Scientist: The target is a Streptomyces acetyltransferase: MRKSYAAVLTAVMGAVAVVASTTPSYAAANPASICGSGYSVIDSEKVSNSPAATSYLLWNGSSNCVVTIRAIAGKATLMHAKLRVQGGSWKGDENDYTSYAGPVRAAANGTCVMWGGGINEASYTSGWEHCG

The starting binder is a nanobody: QVQLVESGGGSVQAGGSLRLSCAASGYTSSIEMIAWFRQAPGKGDERVAVIFFDFVSTNYADSVKGRFTISQDNAKNTVYLQMNSLKPEDTALYYCASRDPSSPSKTASNWGQGTQVTVSS

The two are predicted to dock like this:
């Protein structure tokens, strides 16, 4: 029972390894994992349908974090994530990425934030939100 | 709404330089970014440079990195593309585009008509 699947799986995995010689794409990264320990998603906005990408706003109790994530990783393309705490300047991350832009983090203590992101020519920028 | 007008195109020998200008007007809020694109004969559009104004970031296509520089004037109404060490492969119609930062559709909302650059060998 246990060994026969191992042998067949090894042969099939060998054939799958031949398939793996193709350049693999992987599924969307997890926004909480990108932002780090204690962060939870508190808002999101789909910024593009093609390629599909979403910007996420996260909070860990003292800081906000923004990431922009593609649904399916692909050829590196212009992506950004950005965050501004009321009274401060924009922080951002913009480059040619295959999967995500960010994390962009800032402490926010009872103040509003603006946030957003983009891919290629598509973008989203919030108003002043999450004021508390 | 937003109008973009390109200028500075022309003919130059390989190894030469040109500076393109993209003048923006008619906007009611801060422009988030301006990108330069080019379309060579028989090819699709290529984004060659982009400048983000919110957090001051620039990005370049690999084909032009180290040769082209995107910048803005102090009034932030004009964006420049300084093109150095030009090659025949840089021959194209160059145009700029802006993006509406508030639009849920996320498409560049305005395109210029373009300015021709021709690089002879």
């Amino acid at each position: 029972m246990r060994k026969s699947y191992a042998a067949v799986l090894t042969a099939v995995m060998g054939a799958v390894a031949v398939v793996a010689s193709t350049t693999p794409s992987y599924a969307a990264a997890n926004p909480a994992s990108i932002c780090g320990s204690g962060y939870s998603v508190i808002d999101s906005e789909k910024v593009s349908n093609s390629p599909a990408a979403t910007s996420y706003l996260l909070w860990n109790g003292s800081s906000n974090c923004v990431v922009t994530i593609r649904a399916i990783a692909g050829k590196a393309t212009l992506m950004h994530a950005k965050l501004r705490v009321q009274g401060g300047s924009w922080k951002g991350d913009e480059n040619d990425y295959t999967s995500y832009a960010g994390p962009v983090r800032a402490a926010a203590n009872g103040t509003c934030v603006m946030w957003g992101g983009g891919i290629n020519e598509a973008s989203y920028t919030s108003g002043w939100e999450h004021c508390g | 709404q937003v109008q973009l007008v390109e200028s500075g195109g022309g003919s130059v020998q390989a190894g030469g330089s040109l500076r393109l200008s993209c003048a923006a007007s008619g906007y009611t809020s801060s422009i988030e970014m301006i990108a330069w694109f080019r379309q060579a004969p028989g090819k699709g559009d290529e984004r060659v440079a982009v400048i983000f104004f919110d957090f001051v970031s620039t990005n370049y296509a690999d084909s032009v990195k180290g040769r082209f520089t995107i910048s803005q004037d102090n009034a932030k109404n004009t964006v420049y593309l300084q093109m150095n060490s030009l090659k025949p492969e840089d021959t194209a119609l160059y145009y700029c585009a802006s993006r509406d930062p508030s639009s849920p559709s996320k498409t560049a909302s305005n395109w210029g008509q373009g300015t021709q650059v021709t690089v002879s060998s």

Numbering is sequential along each chain, not by an antibody scheme. How does the nanobody sit?

Colleague: All structures and outcomes here are computed, not measured. The nanobody lies across target strands. In its CDR2, Phe52 and Phe55 cover target His80 and Glu94, while its Glu32 and Asp54 form salt bridges with target Lys82. CDR3 reaches target Glu45 and the stretch from Asn120 to Ser123.

Scientist: What does Phe52Leu do to the binder, given that ring's place against target His80 and Glu94?

Colleague: Predicted affinity falls, and the mutant cannot be placed reliably. Leucine probably lacks the broad, flat face this patch suits.

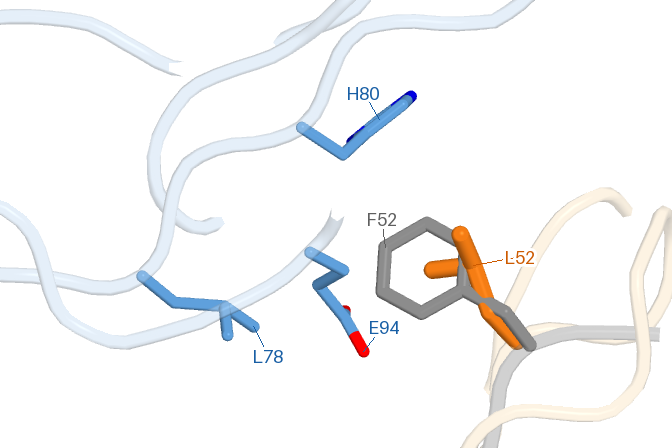
Binder Phe52Leu near target Leu78, His80 and Glu94, with the old side chain gray, the new one orange and target residues blue. Dashes in these pictures mark polar contacts in a single prediction; the description keeps to bonds found in a majority of the models.

Scientist: And Lys106Phe? That CDR3 lysine pairs with target Glu45 and rests against Ser123.

Colleague: It is predicted to be deleterious, so the starting design stays. The binding orientation becomes uncertain, perhaps because a rigid, oily ring fits poorly where a flexible, polar side chain lay.

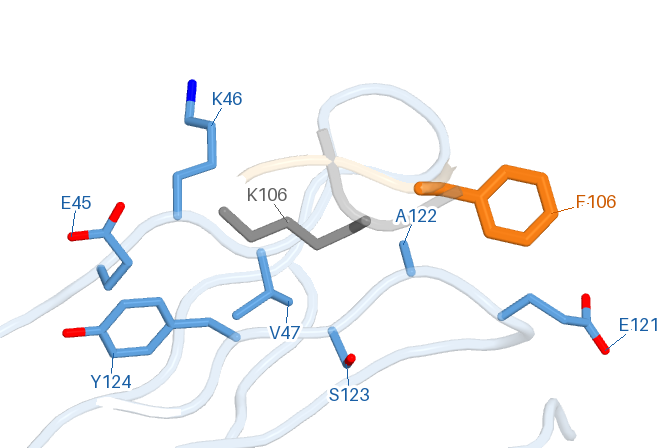
Binder Lys106Phe with target Glu45, Val47, Ser123 and Tyr124.

Scientist: Also in CDR3, Arg99 lies against target Glu121 and hydrogen-bonds to Ser123 and the Asn120 backbone. What about Arg99Lys?

Colleague: Predicted affinity rises sharply, making this the best design so far. The lysine only grazes target Glu121 and Ser123, so its own contacts don't explain the gain. Binder Arg47 gains a hydrogen bond to target Asn120, and binder Asn59 switches its bond from target Asn95 to Glu94. The smaller side chain may let the interface settle differently.

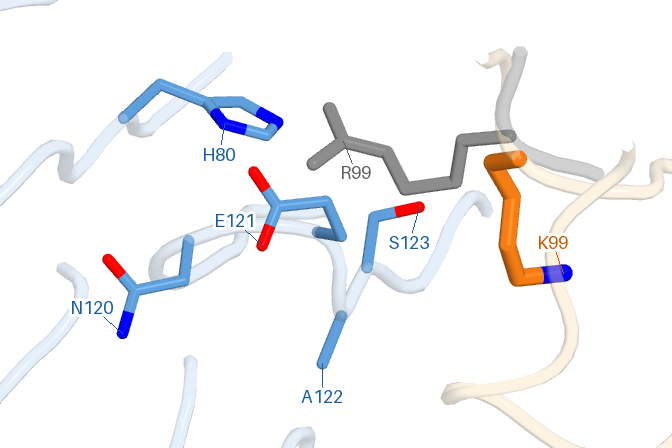
Binder Arg99Lys with target Asn120, Glu121 and Ser123.

Scientist: What about Asp54Asn, where the aspartate pairs with target Lys82 and touches Trp90?

Colleague: That is predicted to be severely damaging, and no dependable binding mode emerges. Asparagine keeps the size but loses the charge, which suggests the salt bridge matters.

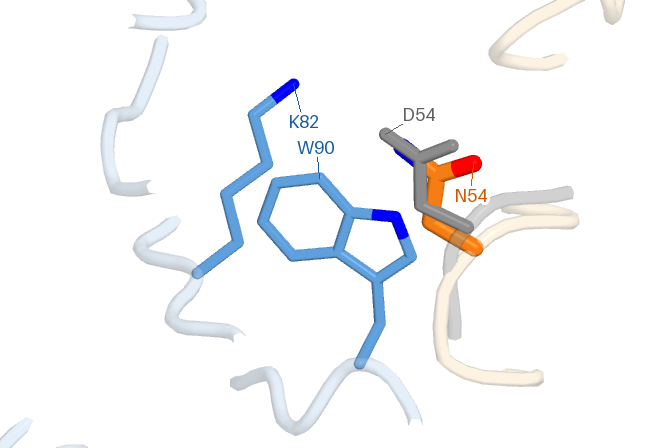
Binder Asp54Asn with target Lys82 and Trp90.

Scientist: In CDR1, Met33 leans on target Glu121. How does Met33Arg fare?

Colleague: It is predicted to be beneficial and joins Lys99 in the best design so far. The arginine hydrogen-bonds to the backbone of target Asn120, plausibly helping by supplying a donor that methionine lacks. Binder Asp54 also nestles against target Lys82, and binder Pro101 meets target Thr125.

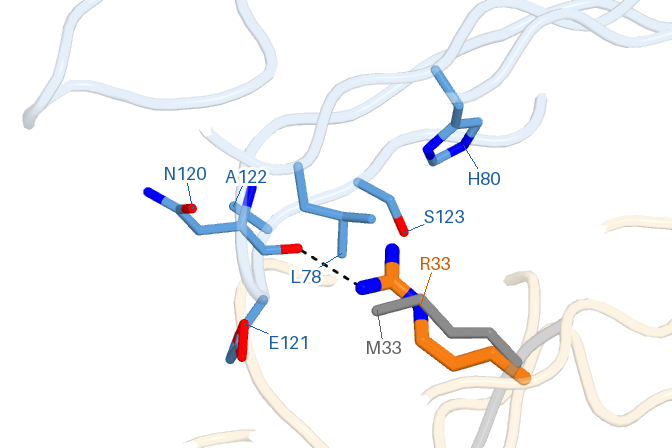
Binder Met33Arg with target Asn120, Glu121 and neighboring residues.

Scientist: Binder Lys99 just brushes target Glu121, Ala122 and Ser123. What happens with Lys99Leu?

Colleague: Predicted affinity falls steeply, leaving the complex poorly defined. A positive charge near target Glu121 may matter despite the light contact. Since arginine also does worse than lysine, shape probably counts too.

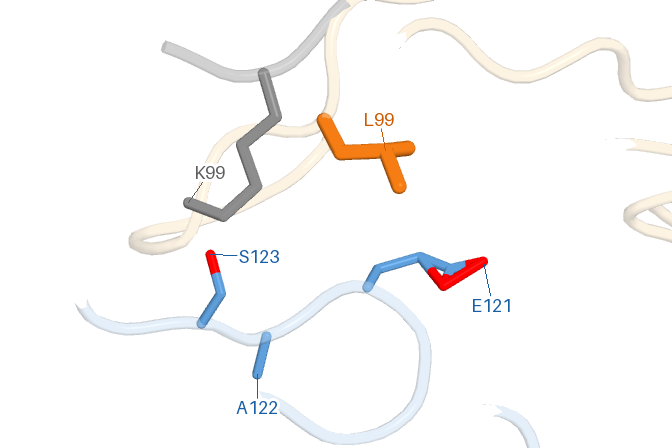
Binder Lys99Leu laid onto the earlier design's pose, with target Glu121, Ala122 and Ser123.

Scientist: And Asn59Ile? This CDR2 asparagine touches target Leu78 and Glu94, and hydrogen-bonds to Glu94 and Asp96.

Colleague: The substitution is predicted to be strongly deleterious. The mutant has no trustworthy placement, possibly because isoleucine's side chain cannot hydrogen-bond to either acid.

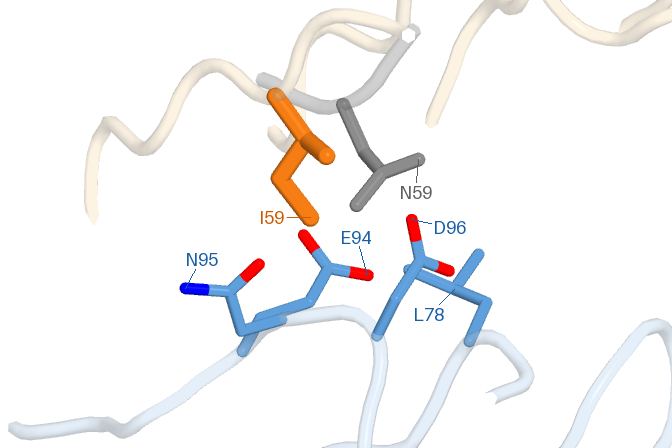
Binder Asn59Ile with target Leu78, Glu94, Asn95 and Asp96.

Scientist: Ser103 in CDR3 makes no lasting contact with the target. What does Ser103Asp do?

Colleague: It is predicted to be neutral, and serine stays. Aspartate finds no regular partner either, which likely explains the indifference.

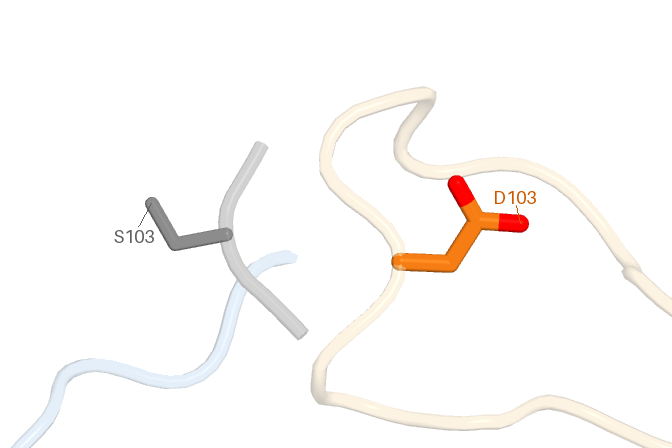
Binder Ser103Asp, with the old binder laid onto the new pose and no target residue close enough to draw.

Scientist: How about Asn59Tyr, replacing the asparagine that meets target Leu78, Glu94 and Asp96?

Colleague: There is a large fall in predicted affinity. Tyrosine still touches target Leu78 and bonds to Asp96, but loses Glu94, and binder Val50 comes off target Leu78. Taken with isoleucine, this suggests the position needs both compactness and polarity.

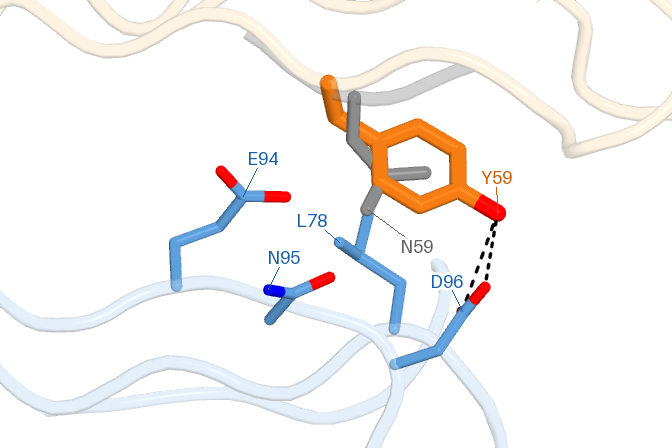
Binder Asn59Tyr with target Leu78, Glu94 and Asp96.

Scientist: And Asp54Val, at the aspartate lying against target Lys82 and Trp90?

Colleague: It is predicted to be damaging. Valine keeps the contact with target Trp90 but loses Lys82. Binder Phe55 also leaves target Lys91, though binder Arg33 gains a bond to the target Glu121 backbone. As with asparagine, the missing charge is the likely cost.

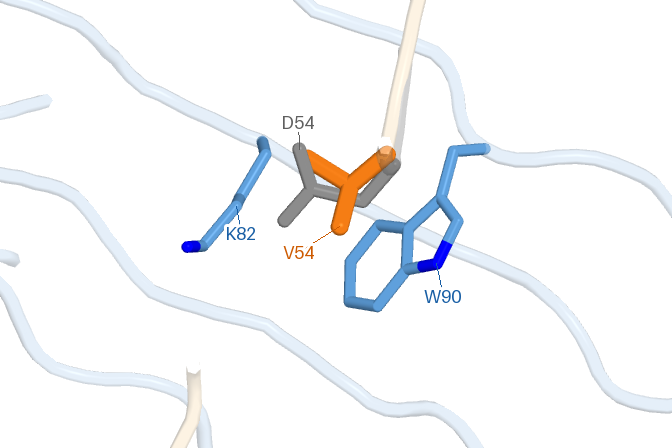
Binder Asp54Val with target Lys82 and Trp90.

Scientist: In the best design so far, binder Lys106 rests on target Val47. What about Lys106Gln?

Colleague: Predicted affinity holds about level, so lysine remains. Glutamine touches target Ser48 and hydrogen-bonds to the backbones of Val47 and Asn49. Binder Pro104 meets target Glu45 and Tyr124, and binder Ser105 pairs backbones with target Ser123. The charge seems dispensable if a flexible, polar residue lets the loop find other contacts.

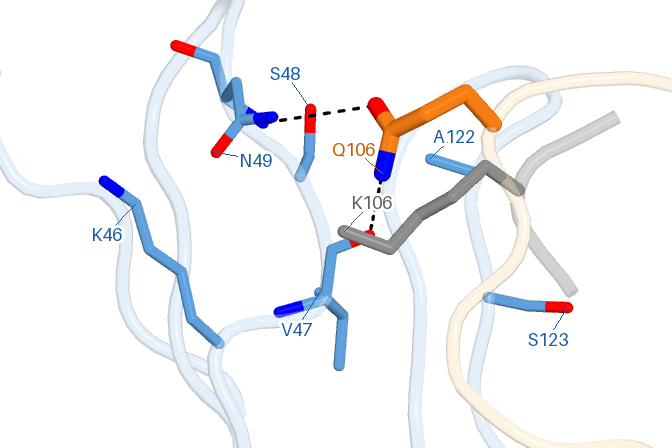
Binder Lys106Gln with target Val47, Ser48, Asn49 and Ser123.

Scientist: What about Val56Asp + Pro101Val + Ala108Leu? Binder Pro101 touches target Thr125, while Val56 in CDR2 and Ala108 in CDR3 have no persistent partner.

Colleague: The combination is predicted to be advantageous, and all three carry forward. Binder Leu108 reaches target Glu121, binder Val101 keeps target Thr125, and binder Asp56 stays unengaged. Binder Lys99 gains a hydrogen bond to target Ser123, while binder Phe55 loses target Lys91. Leucine's longer reach may help, but no substitution can be credited alone.

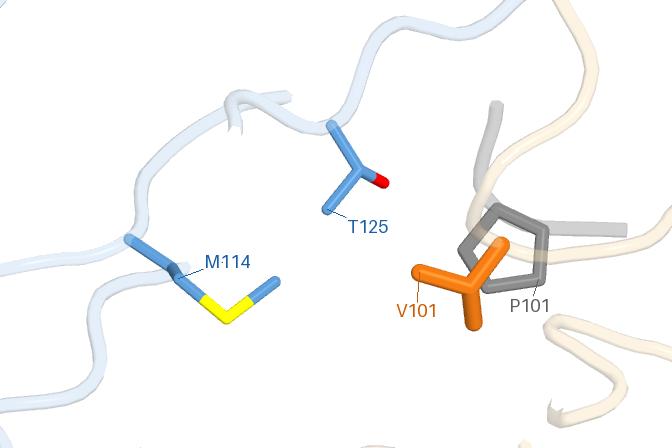
Binder Pro101Val with target Met114 and Thr125.

Scientist: Val50 in CDR2 sits against target Leu78. How does Val50Arg do?

Colleague: Predicted affinity falls. Arginine keeps target Leu78, forms salt bridges with Glu94 and Glu121, and bonds to the Asn120 backbone. But binder Arg33 trades that backbone for target Glu121, and binder Arg47 and Phe52 both lose target Leu78. The new charge pairs apparently fail to repay the disturbed packing.

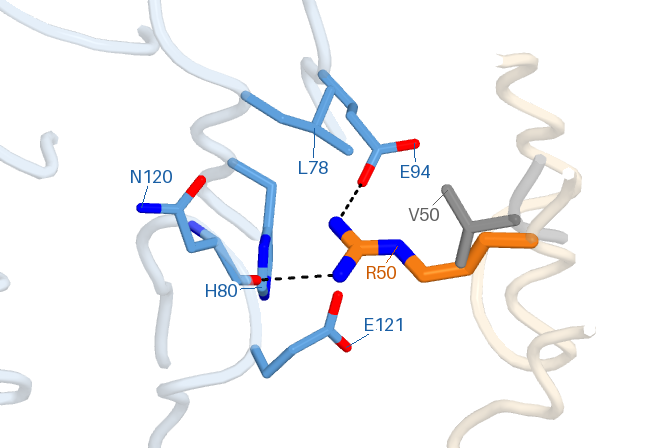
Binder Val50Arg with target Leu78, Glu94, Asn120 and Glu121.

Scientist: And Ser57Thr, where the CDR2 serine hydrogen-bonds to target Glu94?

Colleague: It is predicted to be tolerated without clear gain, so serine is kept. Threonine preserves the bond and adds some contact with the same glutamate. The shared hydroxyl is probably what counts.

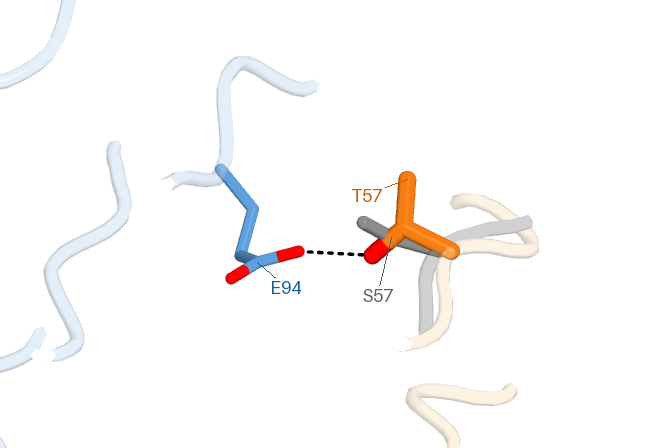
Binder Ser57Thr with target Glu94.

Scientist: Binder Phe55 spreads over target His80, Lys82, Trp90, Gly92 and Glu94. What does Phe55Asp do?

Colleague: This mutant is predicted to be highly deleterious, and its position on the target is unresolved. Aspartate removes a broad packing surface and may be repelled by target Glu94.

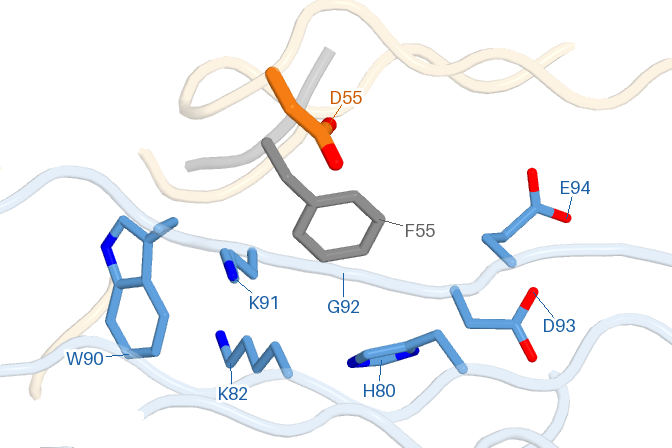
Binder Phe55Asp laid onto the earlier design's pose, with target His80, Lys82, Trp90 and Glu94.

Scientist: What about Glu32Arg + Asp54His + Leu108His? Both binder acids pair with target Lys82. Glu32, in CDR1, also bonds to target Ser123, Asp54 touches target Trp90, and Leu108 touches target Glu121.

Colleague: Predicted affinity falls a long way, and no convincing arrangement appears. Removing both acidic partners of target Lys82 while placing arginine nearby is a plausible cause, though the three effects cannot be separated.

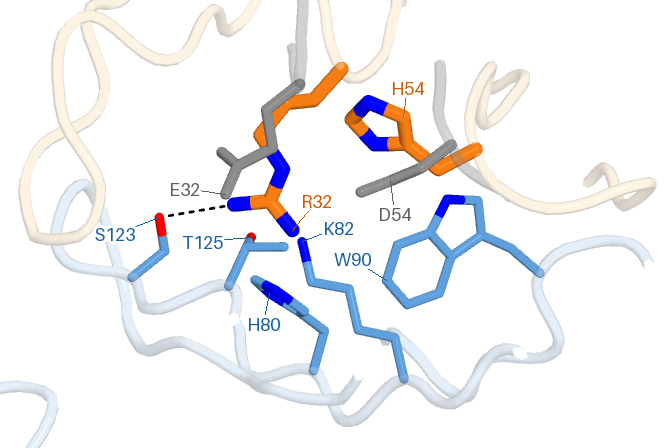
Binder Glu32Arg + Asp54His with target His80, Lys82, Trp90 and Ser123.

Scientist: Which design comes out best overall?

Colleague: The one with Met33Arg + Val56Asp + Arg99Lys + Pro101Val + Ala108Leu. Its interface is confidently modelled, and its predicted affinity is far above the starting design's: QVQLVESGGGSVQAGGSLRLSCAASGYTSSIERIAWFRQAPGKGDERVAVIFFDFDSTNYADSVKGRFTISQDNAKNTVYLQMNSLKPEDTALYYCASKDVSSPSKTLSNWGQGTQVTVSS

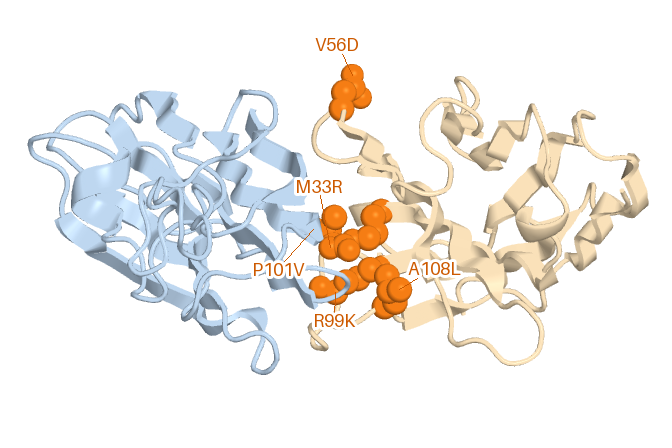
The whole final complex, with the target pale blue, the binder pale orange and side chains that differ from the start as orange spheres.

Scientist: So what does this target want from a binder?

Colleague: The predictions favor aromatic rings at binder positions 52 and 55 over target His80 and Glu94, and an acid at 54 for target Lys82. Binder Glu32 shares that lysine, though it is never changed alone. Near target Leu78 and Glu94, they favor compact binder residues: valine at 50, a hydroxyl at 57 and asparagine at 59.

Along target Asn120 to Ser123, they favor binder Arg33 and Lys99, with Leu108 supported only as part of a combination. Binder position 106 accepts lysine or glutamine, and 103 tolerates an acid.

They argue against removing the binder's aromatic rings, neutralizing Asp54, putting hydrophobic residues at 59, 99 or 106, or crowding position 50, even when that adds salt bridges.